# Reading a minibinder's interface with PaaI

The binder covers a patch of the bacterial acyl-coenzyme A thioesterase PaaI where an N-terminal helix lies beside a strand, presenting aromatic, polar and charged side chains.

Target: MSHNAWRNARAMYENDACAQAYGIDIIEMDEGVAVLTMTVTPQMLNGHKSCHGGQLFTLADTAFAYACNSQGLAAVASGCTIDFVRPAFAQDKLTATAQVRHQGKQTGVYDIEIVNQEHKTVALFRGKSHRIGGTITGEA

Starting binder, 82 residues in three helices: MSEVERAIERGREARRRDDAGTITRRERKEAYSPLFRLMAEHHRAIAEIDARGARGEGSAEERERRKRALRRIIKRAREIFA

Every structure and binding change here is a computer's prediction, not an observation. Each design is built on the best so far, called the reference.

## The acidic strand

Binder R25 forms salt bridges with target E28 and D30. Should R to M at position 25 bind worse than the reference? Yes, the prediction is worse, with no reliable placement. Methionine keeps length but loses the charge that probably anchors this edge.

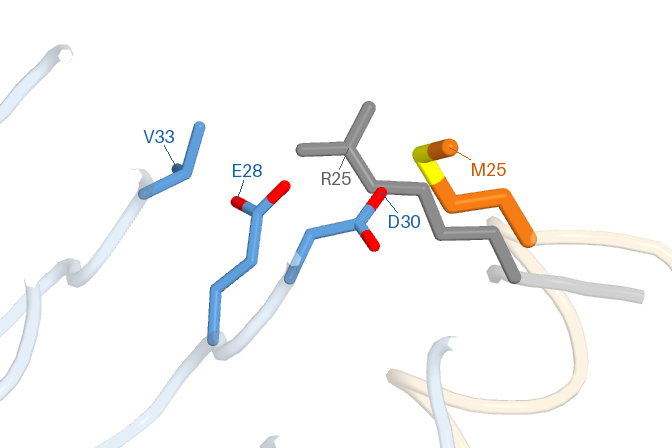
R to M at position 25 near target E28, D30 and V33, with the old side chain gray, the new orange and target residues blue. The close-ups each come from a single predicted structure, whose polar contacts are dashed; the text follows the consensus of the predictions, so the two can differ.

Binder K29 also pairs with target E28. Any penalty from K to P at position 29? Yes, a large predicted one, and the docking becomes uncertain. Proline removes the charge and may also kink the second helix.

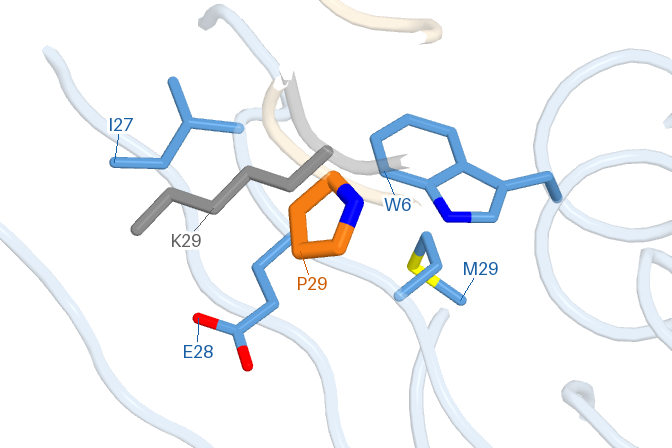
K to P at position 29, overlaid on the earlier pose near target W6, I27 and E28.

## Across the helix and its flanks

Binder R28 hydrogen-bonds to target S2, A40 rests on target Y13, and R78 pairs with target E14. Would R to K at position 28, A to P at 40 and R to H at 78 leave binding unaffected? No, predicted binding drops, and no dependable pose emerges. A mid-helix proline is suspect, but the substitutions cannot be separated.

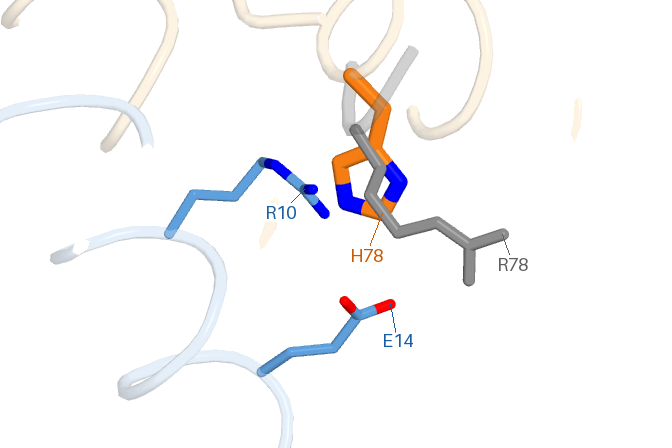
R to H at position 78 beside target R10 and E14.

Binder D18 hydrogen-bonds to target S2, while R44 lies against target Q20 and G23. Should D to R at position 18 with R to E at 44 bind worse? Yes, far worse in the model, which cannot settle on a placement. Either charge reversal could be responsible; glutamate might be repelled by target D25.

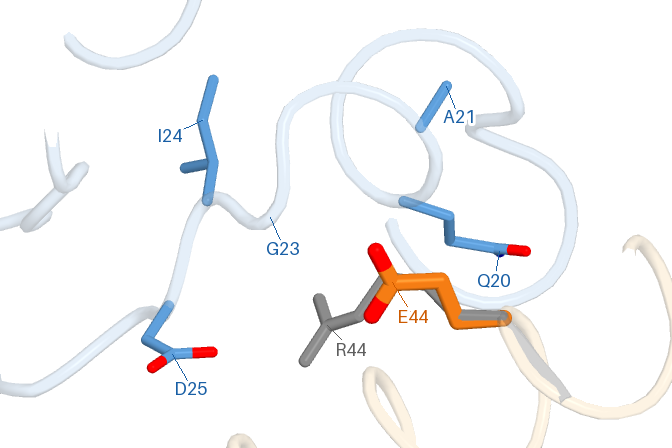
R to E at position 44, overlaid on the earlier pose near target Q20, G23 and D25.

Binder F36 nestles among target W6, A9, R10, Y13 and I26, and F81 covers target W6, R7 and R10. Any cost to F to H at position 36 with F to L at 81? Yes, a heavy predicted cost, without a trustworthy pose. One side chain becomes more polar and the other smaller, plausibly weakening the nonpolar center.

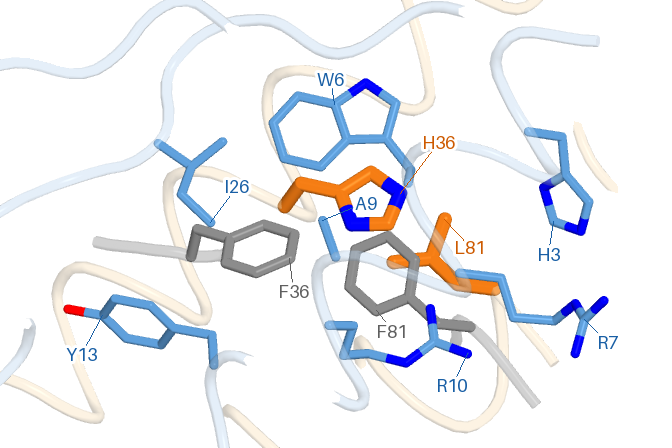
F to H at position 36 and F to L at 81 around target W6, R10 and Y13.

Binder D18 meets target S2 and H3, M39 meets target R10, and H43 meets target Q20. Is binding indifferent to D to S at position 18, M to F at 39 and H to N at 43? No, predicted binding rises greatly, and this becomes the reference. S18 only grazes target H3, F39 lies against target R10, and N43 hydrogen-bonds to target Q20 and the E14 backbone. Binder R28 and K29 also reach target W6. Better packing and polar pairing may both contribute, though no substitution is isolated.

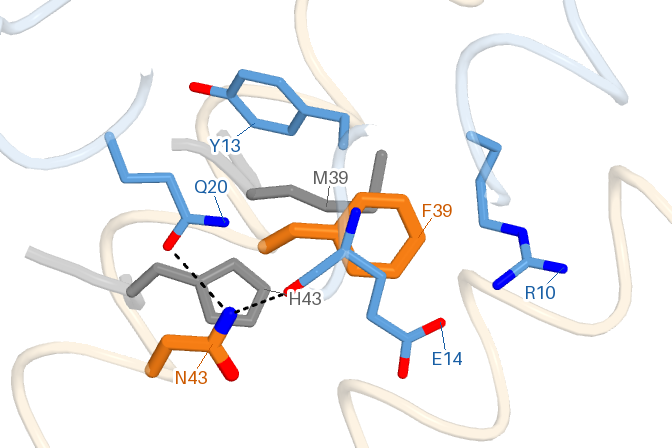
H to N at position 43 and M to F at 39 near target R10, Y13, E14 and Q20.

Binder I74 only brushes target E14. Should I to T at position 74 bind worse? Yes, it is predicted to. Threonine makes equally little contact, so the local interaction explains little. Binder R28 loses its packing against target S2 and H3, perhaps because isoleucine helps position the binder's helices.

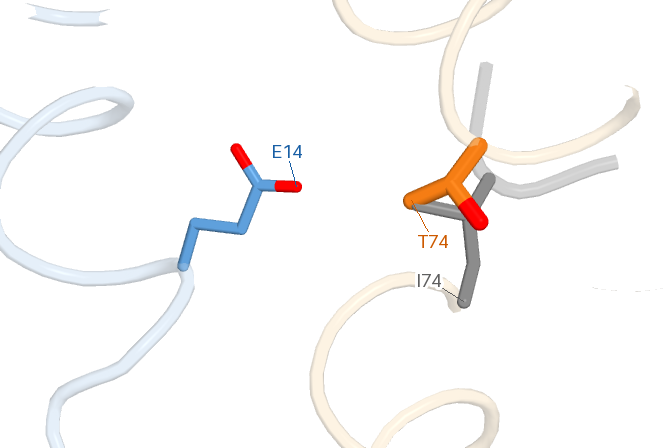
I to T at position 74 beside target E14.

Binder R28 hydrogen-bonds to target S2 and contacts target H3 and W6; binder R68 has no lasting contact. Any penalty from R to M at position 28 with R to A at 68? None; the model predicts a gain, and both are kept. M28 lies against target H3 and W6, whose rings may prefer an uncharged neighbor. A68 stays off the interface but could help indirectly.

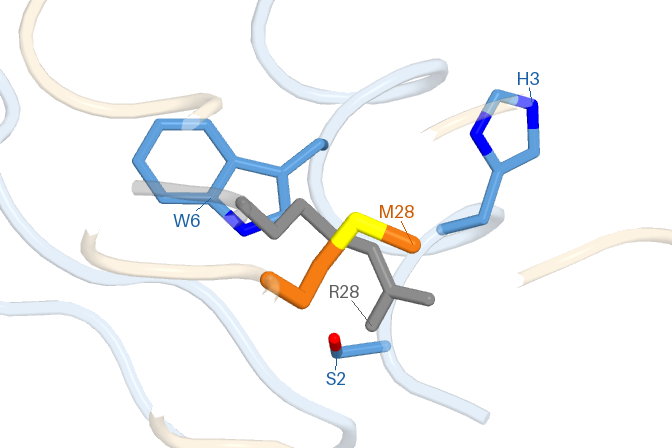
R to M at position 28 near target S2, H3 and W6.

Binder K29 still pairs with target E28, and F81 covers target W6 and R10. Would K to L at position 29 with F to R at 81 make no difference? No, predicted binding falls sharply and the placement is unreliable. Leucine cannot form the salt bridge, and arginine may repel target R10.

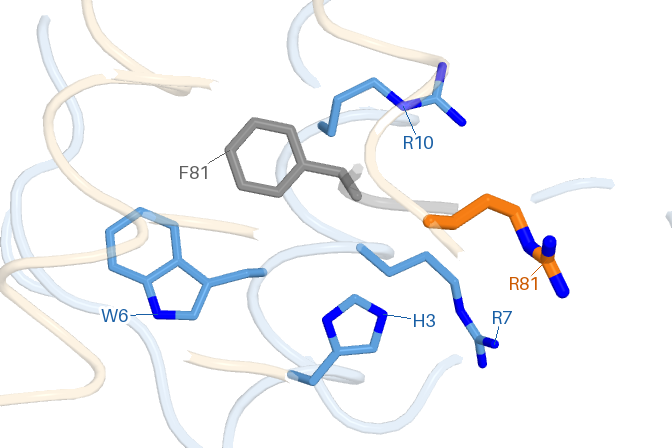
F to R at position 81, overlaid on the earlier pose near target W6, R7 and R10.

Binder R78 pairs with target E14 but sits near the like charge of target R10, which binder F81 covers along with W6. Should R to F at position 78 with F to N at 81 bind worse? Yes, the prediction is worse. The binder shifts: F78 spreads over target R10, Y13, E14 and Q20, while N81 scarcely reaches R10. The new packing apparently cannot repay the lost salt bridge and contacts with target H3 and W6.

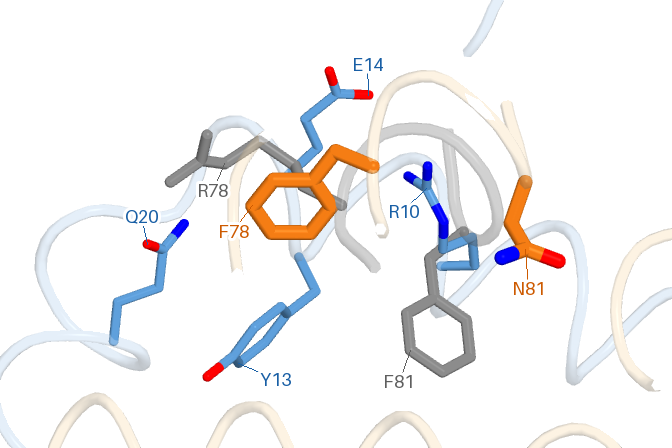
R to F at position 78 and F to N at 81 near target R10, Y13 and E14, with the old binder overlaid on the new pose.

## Around target H3 and W6

Binder R15 leans on target H3, Y32 hydrogen-bonds to it, and F36 sits between target W6 and Y13. Any penalty from R to E at position 15, Y to F at 32 and F to H at 36? Yes, a large computed penalty, with no convincing pose. Losing tyrosine's hydroxyl may matter, and histidine at 36 again accompanies a steep decline.

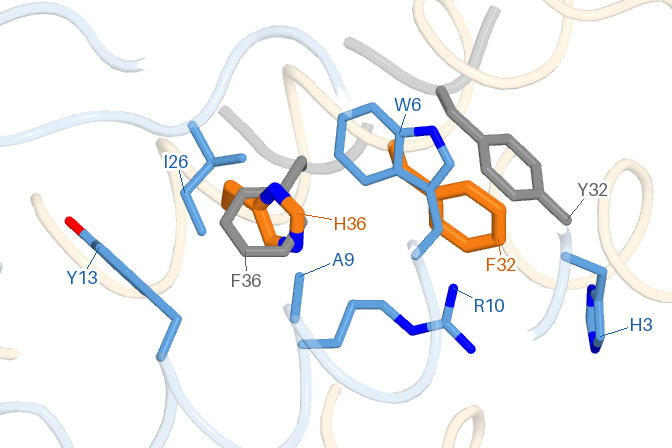
F to H at position 36 and Y to F at 32 near target H3, W6 and Y13.

Would R to H at position 15 alone, changing the side chain against target H3, leave binding unaffected? No, predicted binding drops steeply. With no reliable pose, contacts cannot tell us why.

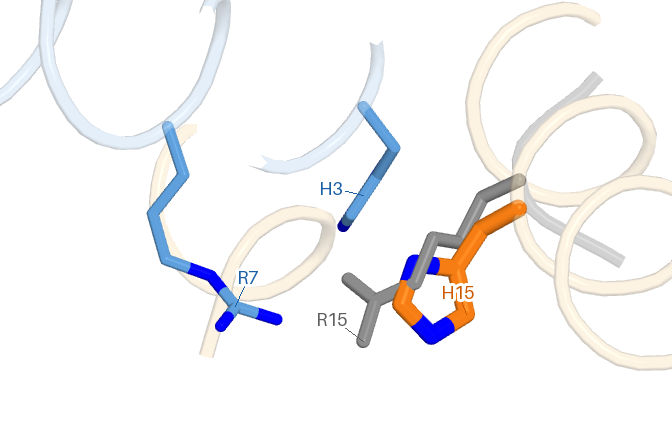
R to H at position 15 near target H3 and R7.

Should R to L at position 15, at that same contact with target H3, bind worse? No, it is predicted to bind better and becomes the reference. L15 keeps the contact, while the backbones of binder F81 and A82 gain hydrogen bonds to target R10 and R7. A branched, nonpolar side chain may fit here better than charged arginine or histidine's polar ring.

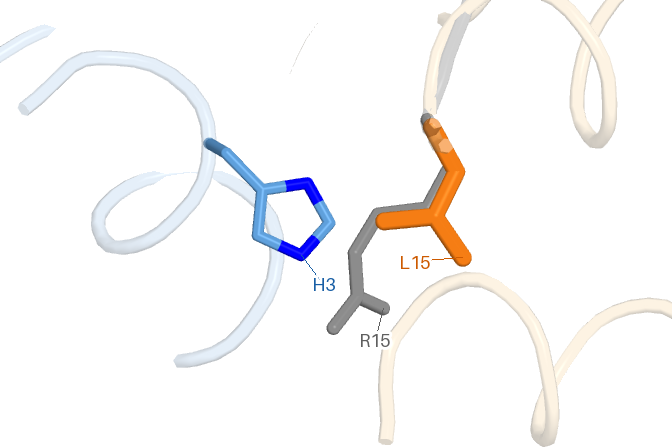
R to L at position 15 against target H3.

Binder L15 and Y32 both meet target H3, and the A82 backbone bonds to target R7. Any cost to L to Y at position 15, Y to S at 32 and A to E at 82? Yes, a large predicted cost. Y15 touches target H3 and R7, and E82 pairs with target R10, but S32 retains only target W6. Packing against target I27 and D30 also disappears, suggesting that a new salt bridge cannot offset a poorer overall fit.

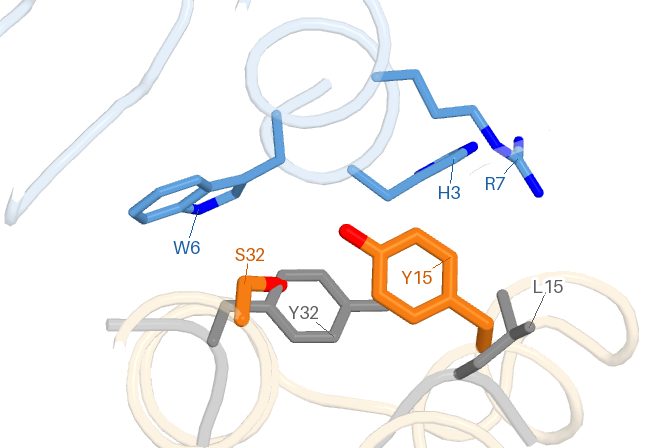
Y to S at position 32 and L to Y at 15 near target H3, W6 and R7.

## The center and the rim

Binder R25 pairs with target E28 and D30, and F36 fills the space by target W6, Y13 and I26. Would R to V at position 25 with F to N at 36 leave binding as it is? No, predicted binding falls far, and the docking is uncertain. A charged anchor and the central ring vanish together, and both probably matter.

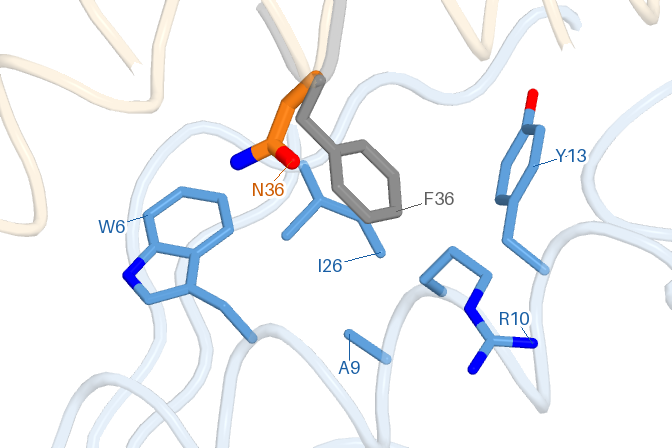
F to N at position 36, overlaid on the earlier pose near target W6, Y13 and I26.

Binder L15 touches target H3, and A82 bonds to target R7. Binder R44 now hydrogen-bonds to target Y13 and the I24 backbone and pairs with target D25. Should L to T at position 15, R to L at 44 and A to L at 82 bind worse? Yes, much worse by prediction. The binder shifts, L44 contacts only target G23, and T15 and L82 hardly engage. Leucine cannot reproduce arginine's polar network, a likely part of the loss.

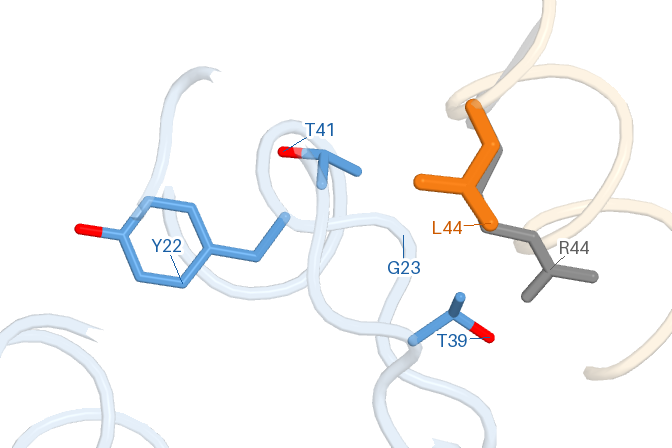
R to L at position 44 near target Y22 and G23, with the old binder overlaid on the new pose.

## What this surface asks of a binder

The best design carries L15, S18, M28, F39, N43 and A68. It has a confidently modelled interface and is predicted to bind far better than the start.

Final binder: MSEVERAIERGREALRRSDAGTITRREMKEAYSPLFRLFAEHNRAIAEIDARGARGEGSAEERERRKAALRRIIKRAREIFA

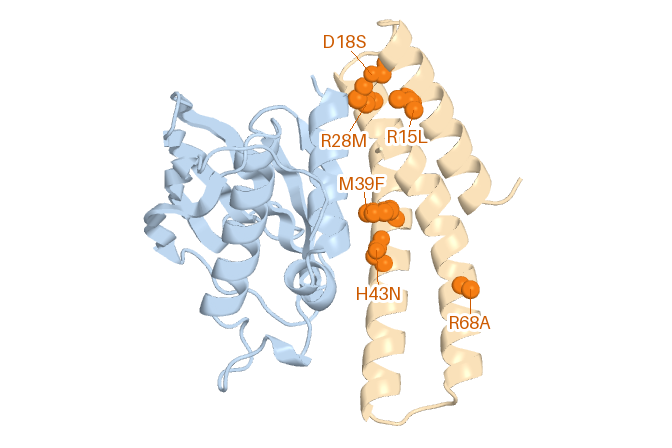
The final complex, with the target pale blue, the binder pale orange and substituted side chains as orange spheres.

The predictions favor an aromatic center, with binder Y32, F36, F39 and F81 against the target helix from H3 to E14. Beside target H3 they favor nonpolar L15 and M28. Around the rim they favor positive charges: binder R25 and K29 for target E28 and D30, R44 for target D25, and R78 for target E14. S18, N43 and A68 belong to improving combinations but show no steady contact in the final model.

They disfavor prolines in the second helix, smaller or more polar replacements for the central rings, loss of the rim's charges, histidine at 15 and threonine at 74. Only substitutions at 15, 25, 29 and 74 are tested alone, so advice on the other positions is less certain.